Target, a TfoX C-terminal domain-containing protein from the Bacteroidota/Chlorobiota group: MSKKKIKNTALQKIKNLGPVSTIWLNSIDVHTIDDIKKLGPIVIYHMLKAHGYNVNILMVYALQGAIMDCHWNEIPDKLKKEFQKEIKNNSMKFI

Starting antibody Fv: VH: EVQLQQSGAELVRAGSSVKMSCKASGYTFTDHIMNWVKQRPGQGLEWIGYIFPSSGRTKYNEKFKGKTTLTVDKSSSTAYMQLRSLTSEDSAVYFCARTPKLFEDGSLNYWGQGTTLTVSS VL: DIQMTQTTSSLSASLGDRVTISCRASQDIYGGLNWYQQKPDGTVKLLIYYANNLASGVPSRFSGSGSGTDYSLTISNLEQEDIATYFCQQLLEKPYTFGGGTKLEIK

This is the structural model for those sequences.
């Protein structure tokens, strides 16, 4: 059995994602791009932090870029600012 | 083994242009963004911009727009930086550096050895 | 632009010491920060990515910490090979600015 046991999940082939992030996402039961779209980058970020992974806002950018099929460096500046504001406000603490 | 081999030192006249190169080996050239960084003697580092080798798309630090042009030649796995209208303020060591992949495969950031540019009057 | 400040430009320490190098951002950068080592011969390598992740092949005596605007690089048990200049860089937004550097000397 090769390292491809994960079997080319949508995650490994998606821009900004790969074997490392796929392992992390699978550990919180996120397996497809549709799962990422459904939950959204901010929710996933908090789930990864709660699961013990040391993630920061760049993971949010990577996930958003995966949704948009663009490199995380190319996420629109307005959207980056919205994510920064959302992380700073700790909106997920009340869920 | 990943290597970024930069072209040799340049001595050029003020007002002219120079084009320096960064040849990549040991990885798939089109898989990583290539950055360029300026270091003036005894000073810190300045990010100039980057280029996507796959498409040739660029982004520049606003300070370097109009001064610099980044290009690639995919067939030779080489990135280029051209500086125009040279002044003494352009005398520096210039590095190329590939971006590591964010949580993808763990591939590292690597820097070229630097190209020293000296601009004379 | 986000300014990155390393207020200590030069630092002297003894072999075996624990050293902390500081980097302050002009605004919250949410952990989007790298640390680099530039050896005296000019070669540069990544030490820490995203504030506190050790780059592959870097000795475990290096560690990163911090959040918000204040970040630190810690080197425990200093060795002769650690003579270098250390730079931080923010990756939050363009232009991706660097700190002024901290030159570490062993004495």
């Amino acid at each position: 059995m090769s390292k491809k046991k994960i079997k080319n999940t949508a995650l490994q082939k998606i821009k900004n994602l790969g074997p490392v992030s796929t392992i992390w996402l699978n550990s919180i039961d996120v397996h497809t791009i549709d799962d990422i779209k459904k939950l959204g980058p901010i929710v996933i970020y908090h789930m990864l932090k709660a699961h013990g992974y040391n993630v920061n806002i760049l993971m949010v950018y990577a996930l958003q870029g995966a949704i948009m099929d663009c490199h995380w460096n190319e996420i629109p500046d307005k959207l980056k600012k919205e994510f920064q504001k959302e992380i700073k406000n700790n909106s997920m603490k009340f869920i | 083994e990943v290597q970024l081999q930069q072209s040799g030192a340049e001595l050029v006249r003020a007002g002219s242009s120079v084009k320096m190169s960064c040849k990549a080996s040991g990885y798939t050239f089109t898989d990583h963004i290539m950055n360029w960084v300026k270091q003036r003697p005894g000073q810190g580092l300045e990010w100039i911009g980057y280029i996507f080798p796959s498409s040739g798309r660029t982004k520049y630090n606003e300070k370097f727009k109009g001064k610099t042009t980044l290009t690639v030649d995919k067939s030779s796995s080489t990135a280029y930086m051209q500086l125009r209208s040279l002044t003494s303020e352009d005398s520096a060591v210039y590095f190329c550096a590939r971006t590591p992949k964010l949580f993808e495969d763990g591939s590292l950031n690597y820097w070229g050895q630097g190209t020293t540019l000296t601009v004379s009057s | 632009d986000i300014q990155m400040t390393q207020t200590t430009s030069s630092l002297s320490a003894s072999l075996g010491d624990r050293v902390t190098i500081s980097c302050r951002a002009s605004q919250d950068i949410y952990g989007g920060l790298n640390w680099y080592q530039q050896k005296p011969d000019g070669t540069v390598k990544l030490l820490i990515y995203y504030a506190n992740n050790l780059a592959s092949g870097v000795p475990s005596r290096f560690s990163g910490s911090g959040s918000g605007t204040d970040y630190s690089l810690t080197i425990s048990n200093l060795e002769q090979e650690d003579i270098a200049t250390y730079f931080c860089q923010q990756l939050l937004e363009k232009p991706y600015t660097f700190g002024g550097g901290t030159k570490l000397e062993i004495k």

The site spans target residues 16–24, 54–62 and 71–74, plus a helical stretch from Lys80 to Lys88. VH meets His71, Asn73 and Glu74, and its CDR-H3 reaches Val20, Trp24 and Met59. VL covers Asn56, Ile57, Leu58 and the 80–88 stretch. Numbering is sequential along each chain, and residues without a VH or VL label belong to the target. All structures and binding effects here are computed, not observed.

Is VH R57K + VL L92M + VL E93Q + VL Y96R predicted to enhance affinity, reduce it or leave it alone? To reduce it greatly. In the starting design, VH Arg57 pairs with Glu74, VL Glu93 pairs with Lys81, VL Leu92 packs against Tyr61 and Gln84, and VL Tyr96 hydrogen-bonds to Asn73. The mutant has no reliable modelled pose, so no single substitution can be blamed. The starting design remains the current lead.

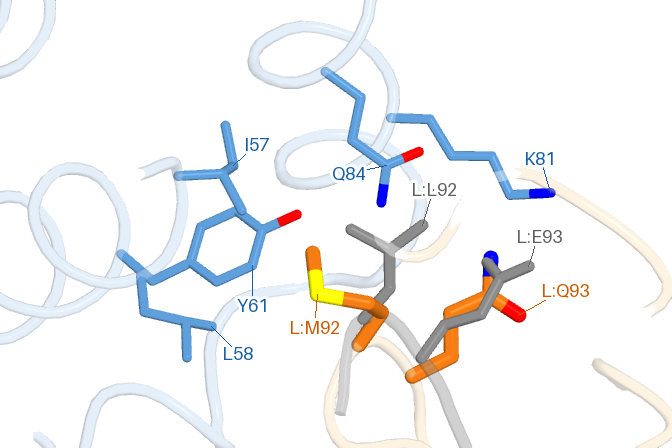
VL L92M + VL E93Q near Ile57, Leu58, Tyr61, Lys81 and Gln84, with old side chains gray, new ones orange and target residues blue. The close-ups each come from a single predicted structure, whose polar contacts are dashed; a bond that most other predictions lack is treated as absent in the text.

Does the VH L102Y + VL G31R + VL L92R + VL E93D mutant hold the target as well as before? No, it is predicted to hold far less well. VL Gly31 has a backbone hydrogen bond to Asn56, while VH Leu102 has no stable contact. The mutant cannot be placed with confidence. Two new arginines near a lysine-bearing surface may be unwelcome, though neither is tested alone.

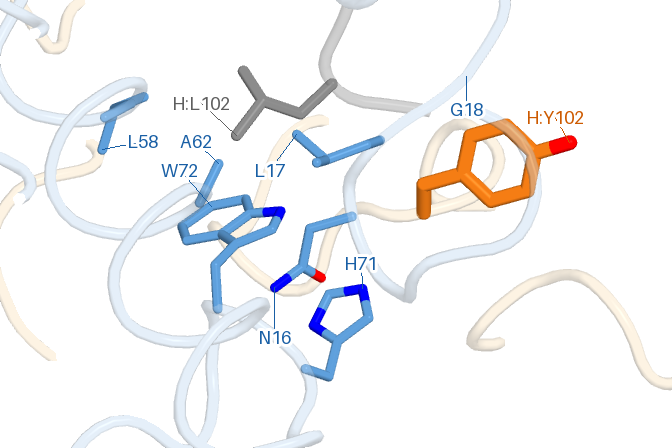
VH L102Y, laid onto the earlier pose, near Asn16, Gly18, Leu58 and Trp72.

Would one regret ordering VH I33V + VH F103Y + VH E104D + VL Y30F? No, predicted binding improves. VH Val33 keeps the His71 contact. VH Tyr103 gives up phenylalanine's backbone bonds to Ser21 but adds Val55 to its packing on Trp24 and Met59. The shorter VH Asp104 rests on Pro19 instead of Asn16, Leu17 and Val20. VL Phe30 loses the hydrogen bond to the Gln84 backbone yet still packs against Ile57, Gln84 and Lys88, and VL Asp28 gains a salt bridge to Lys88. The credit cannot be divided, and all four substitutions enter the current lead.

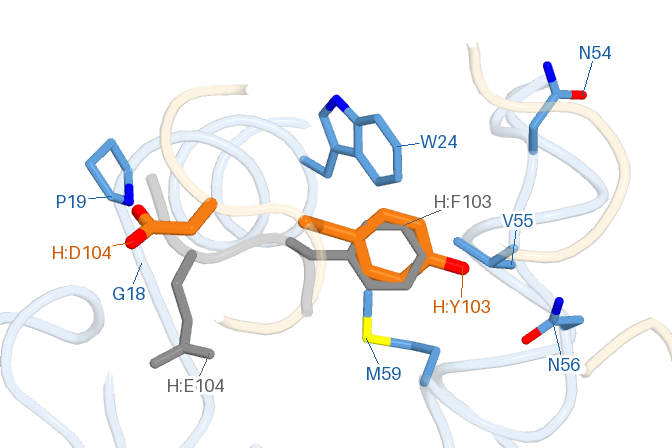
VH F103Y + VH E104D beside Pro19, Trp24, Val55 and Met59.

Would VH Y103W + VL Y96F be a step backward? Yes, a large one in the prediction. VH Trp103 keeps the packing on Trp24, Val55 and Met59 and adds Asn56. VL Phe96, lacking a hydroxyl, loses the hydrogen bond to Asn73 and only grazes it. That loss is a plausible cause, although the bulkier indole could also contribute.

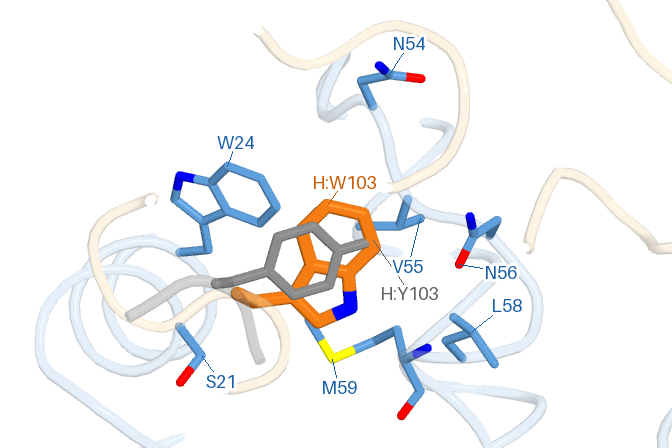
VH Y103W beside Trp24, Val55, Asn56 and Met59.

Will the target be bound less tightly after VL G31D + VL E93Q? No, more tightly, according to the model. VL Asp31 preserves the backbone bond to Asn56, and VL Gln93 trades the Lys81 salt bridge for a hydrogen bond to Gln84. VH also resettles: VH Tyr50 bonds to the Asn73 backbone, VH Thr99 meets Trp72, and the VH Pro100 backbone bonds to His71, while VH Leu102 leaves Leu58 and Ala62, and VH Tyr103 leaves Trp24. The gain may come from this broader fit. Both substitutions join the current lead.

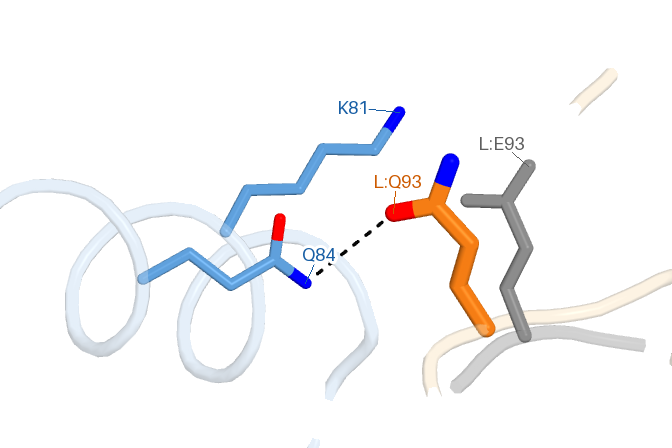
VL E93Q beside Lys81 and Gln84.

What does VH Y50R + VH L102S + VH D104R + VL Y96R do to the interaction? It is predicted to loosen it severely. In the current lead, VH Tyr50 bonds to Asn73 and Glu74, VH Leu102 touches Gly18, VH Asp104 bonds to Val20 and Ser21, and VL Tyr96 bonds to Lys80. No dependable pose emerges for the mutant. Three long, positive side chains probably disrupt these polar contacts, but their effects cannot be separated.

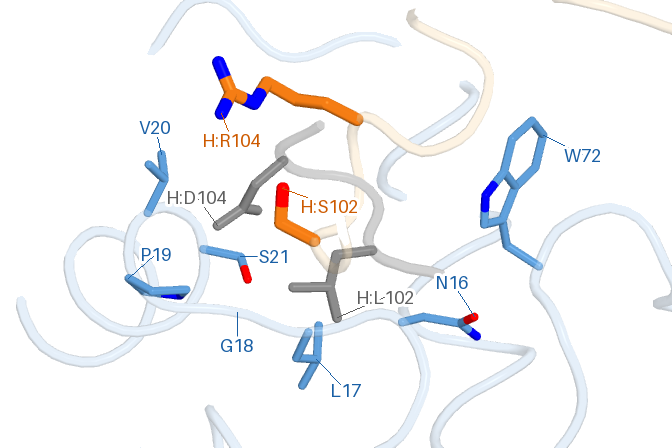
VH D104R + VH L102S near Gly18, Val20, Ser21 and Trp72.

How should VL F30H be classed: enhancing, reducing or neutral? As strongly affinity-reducing in the prediction. VL Phe30, in CDR-L1, packs against Ile57, Gln84 and Ile87 and shares a backbone hydrogen bond with Ile57. With histidine the complex no longer has a convincing pose. Both tyrosine and phenylalanine have served here, suggesting that this partly hydrophobic patch prefers their larger ring to a polar imidazole.

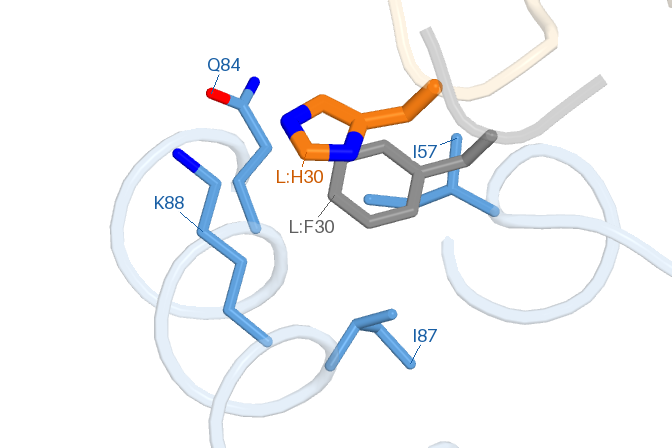
VL F30H beside Ile57, Gln84, Ile87 and Lys88.

Does the VH Y103H + VL L92G mutant keep its grip? No, its computed grip is much weaker, and the pose shifts. VH Tyr103 bonds to Asn16 and Asn56 and packs on Leu58, Met59 and Ala62, whereas histidine lies against Val20 and Trp24. VL Leu92 packs on Ile57 and Gln84, but glycine merely brushes Gln84. VH Leu102 moves onto Leu58 and Met59, apparently without making up for the lost packing.

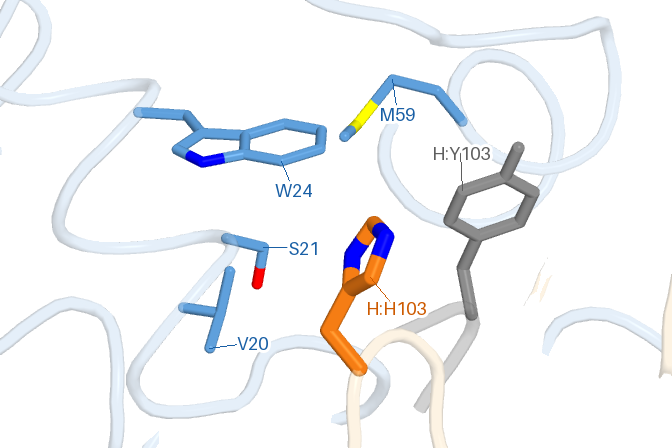
VH Y103H near Val20, Ser21, Trp24 and Met59, with the old binder laid onto the new pose.

Is VH T99L + VH Y103F + VL K94E + VL Y96I an order to regret? Probably, as predicted binding gets worse. VH Leu99 drops the Trp72 contact, and VL Ile96 drops the bond to Lys80. VH Phe103 packs on Trp24, Val55 and Met59 without tyrosine's hydrogen bonds. VL Glu94 removes a like charge near Lys80 and bonds to Asn73, but forfeits a salt bridge to Asp77. The losses seem to outweigh the gains, and the current lead stands.

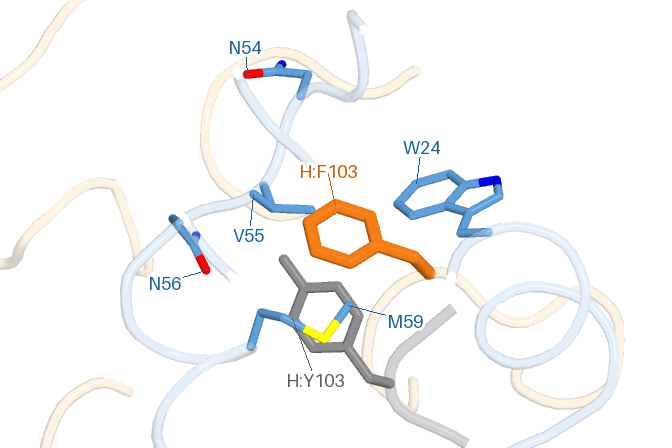
VH Y103F near Trp24, Val55, Asn56 and Met59, with the old binder laid onto the new pose.

Would VL Y50D set this binder back? Yes, modelled binding worsens. VL Tyr50, in CDR-L2, lies across Asn56 and Leu58. Aspartate gains a hydrogen bond to Asn56 but loses Leu58, and the VH Thr99 and VH Pro100 contacts with Trp72 and His71 lapse too. Covering a hydrophobic leucine appears to be worth more than the new polar bond.

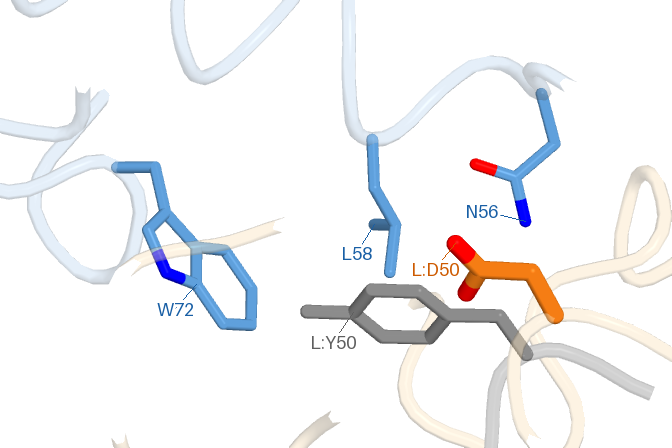
VL Y50D beside Asn56, Leu58 and Trp72.

Is the target held less tightly after VH Y50K + VH P100D? Yes, far less tightly by prediction. VH Tyr50 packs on Asn73 and bonds to both Asn73 and Glu74, while the VH Pro100 backbone bonds to His71. The mutant yields no trustworthy pose. Lysine might seem a good partner for Glu74, but it lacks the ring, and removing proline may loosen CDR-H3. Either could be responsible.

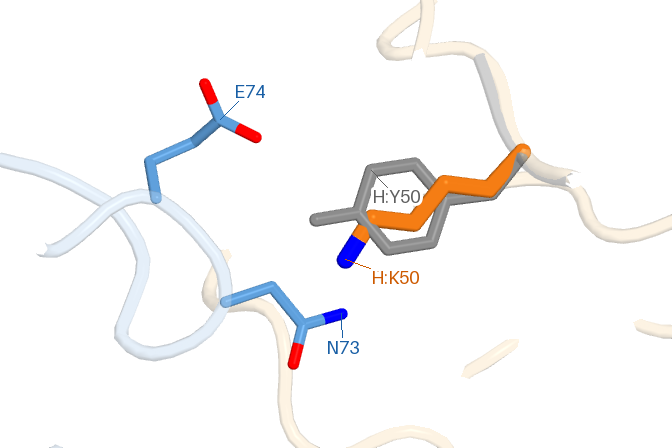
VH Y50K, laid onto the earlier pose, beside Asn73 and Glu74.

What becomes of the interaction with VH P100R + VH Y103F? It is expected to weaken sharply, and the model finds no clear pose. The substitutions disturb the proline that bonds to His71 and remove the hydroxyl of the tyrosine that bonds to Asn56. The starting design has a defined pose with VH Phe103, so suspicion leans toward the arginine, without proof.

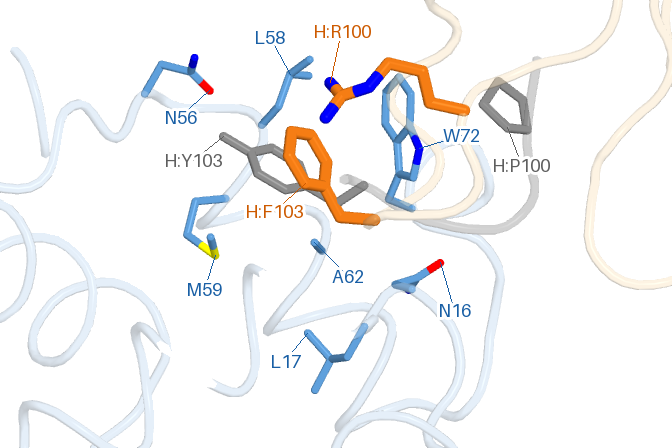
VH Y103F + VH P100R near Asn16, Asn56, Leu58, Met59 and Trp72.

Is VH F52I enhancing, reducing or neutral for affinity? Reducing, by a large predicted margin. VH Phe52, in CDR-H2, packs against His71 and Glu74; isoleucine keeps only Glu74. VH Val33 also loses His71, and VH Thr99 loses Trp72. A flat aromatic face seems to support this whole patch in a way that a branched aliphatic side chain cannot.

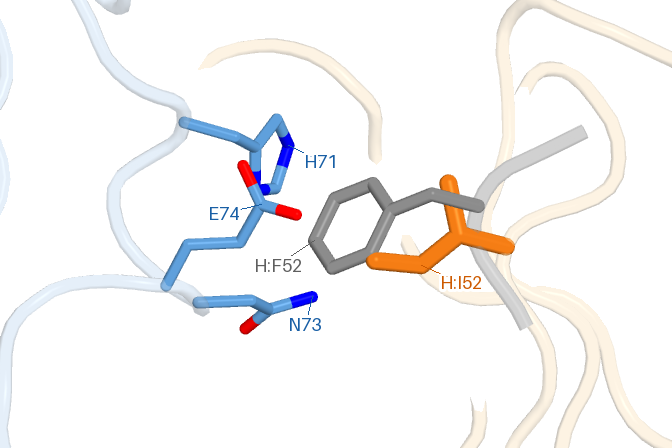
VH F52I beside His71, Asn73 and Glu74.

Does the VL L91R mutant hang on as well as the current lead? No, it is predicted to do much worse. VL Leu91, in CDR-L3, packs against Leu58, whereas arginine makes only glancing contact with Leu58 and Asn73. VH Tyr103 also stops packing on Asn56. The likely cost is replacing a leucine-to-leucine contact with a charge that has no acidic partner.

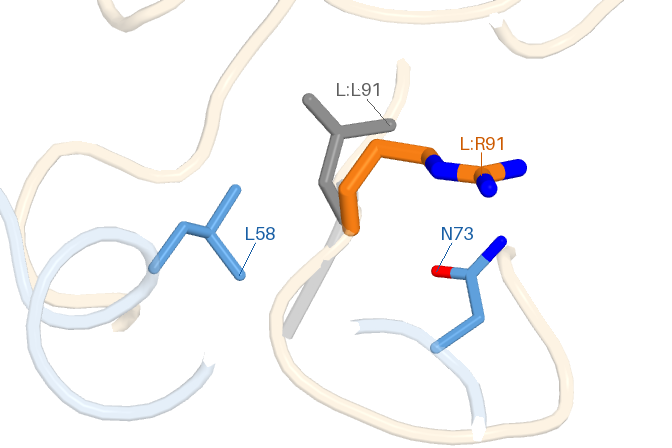
VL L91R beside Leu58 and Asn73.

Would ordering VH D104F be cause for regret? Probably, since computed binding falls steeply. VH Asp104 packs on Gly18 and Val20 and hydrogen-bonds to Ser21 and to the backbone of Val20 and Ser21. A small carboxylate suits exposed backbone amides at the start of a helix. Phenylalanine cannot accept those bonds, which may explain why the mutant has no credible pose.

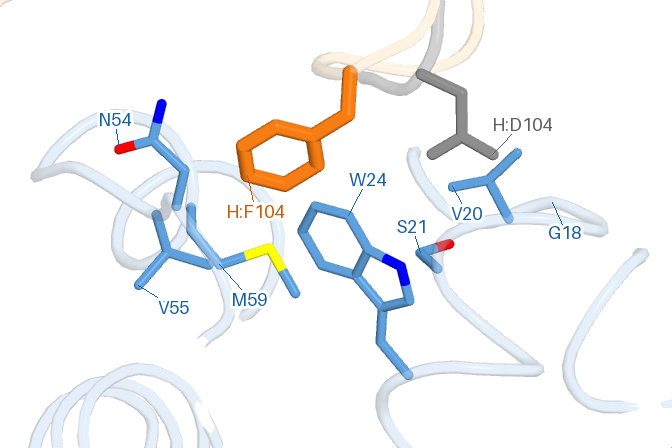
VH D104F near Gly18, Val20, Ser21 and Trp24.

Would VH L102S be a step backward? No, a predicted step forward. VH Leu102 packs only on Gly18, and serine lightly touches Asn16, Leu17, Gly18 and Trp72. Elsewhere, VH Tyr50 gains packing on Glu74, and VL Lys94 and VL Tyr96 form hydrogen bonds with Asn73. Serine's own contacts do not explain the gain; its smaller size may let the neighbours settle. The substitution is kept, and its earlier poor showing alongside three arginines probably reflects that company.

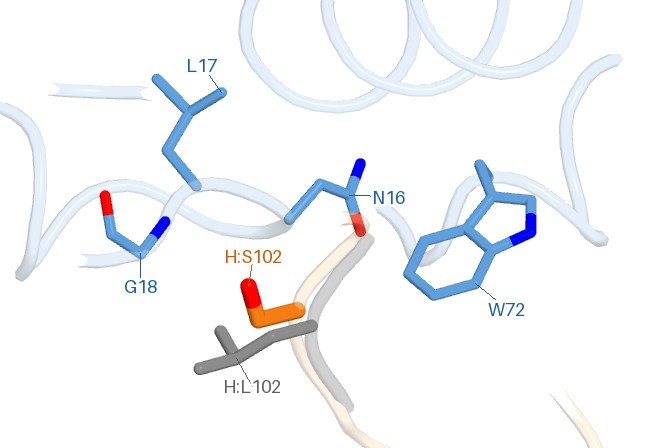
VH L102S near Asn16, Leu17, Gly18 and Trp72.

The best design overall carries VH I33V + L102S + F103Y + E104D and VL Y30F + G31D + E93Q. It has a confidently modelled interface and is predicted to bind far better than the start.

Its sequence: VH: EVQLQQSGAELVRAGSSVKMSCKASGYTFTDHVMNWVKQRPGQGLEWIGYIFPSSGRTKYNEKFKGKTTLTVDKSSSTAYMQLRSLTSEDSAVYFCARTPKSYDDGSLNYWGQGTTLTVSS VL: DIQMTQTTSSLSASLGDRVTISCRASQDIFDGLNWYQQKPDGTVKLLIYYANNLASGVPSRFSGSGSGTDYSLTISNLEQEDIATYFCQQLLQKPYTFGGGTKLEIK

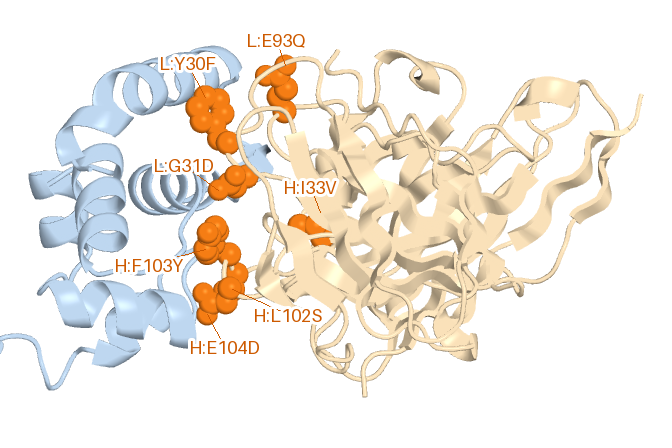
The whole final complex, with the target pale blue, the binder pale orange and side chains that differ from the start as orange spheres.

For this target, the predictions favor hydrophobic cover around Ile57 and Leu58: phenylalanine at VL 30, tyrosine at VL 50 and leucine at VL 91. They favor an aromatic ring at VH 52 against His71, a small acid at VH 104 facing Val20 and Ser21, and serine over leucine at VH 102.

With less certainty, because these positions change only in combination, they favor tyrosine at VH 103 between Asn56 and Met59, tyrosines at VH 50 and VL 96 around Asn73, proline at VH 100 and leucine at VL 92. The best design also retains salt bridges from VH Arg57 to Glu74 and from VL Asp28 to Lys88, while the one to Lys81 appears dispensable. The changes to avoid are shrinking the interface rings, putting charge against Leu58 and replacing VH Asp104 with a bulky side chain. Every mutant that introduces an arginine is predicted to bind far worse, though only VL L91R tests one alone.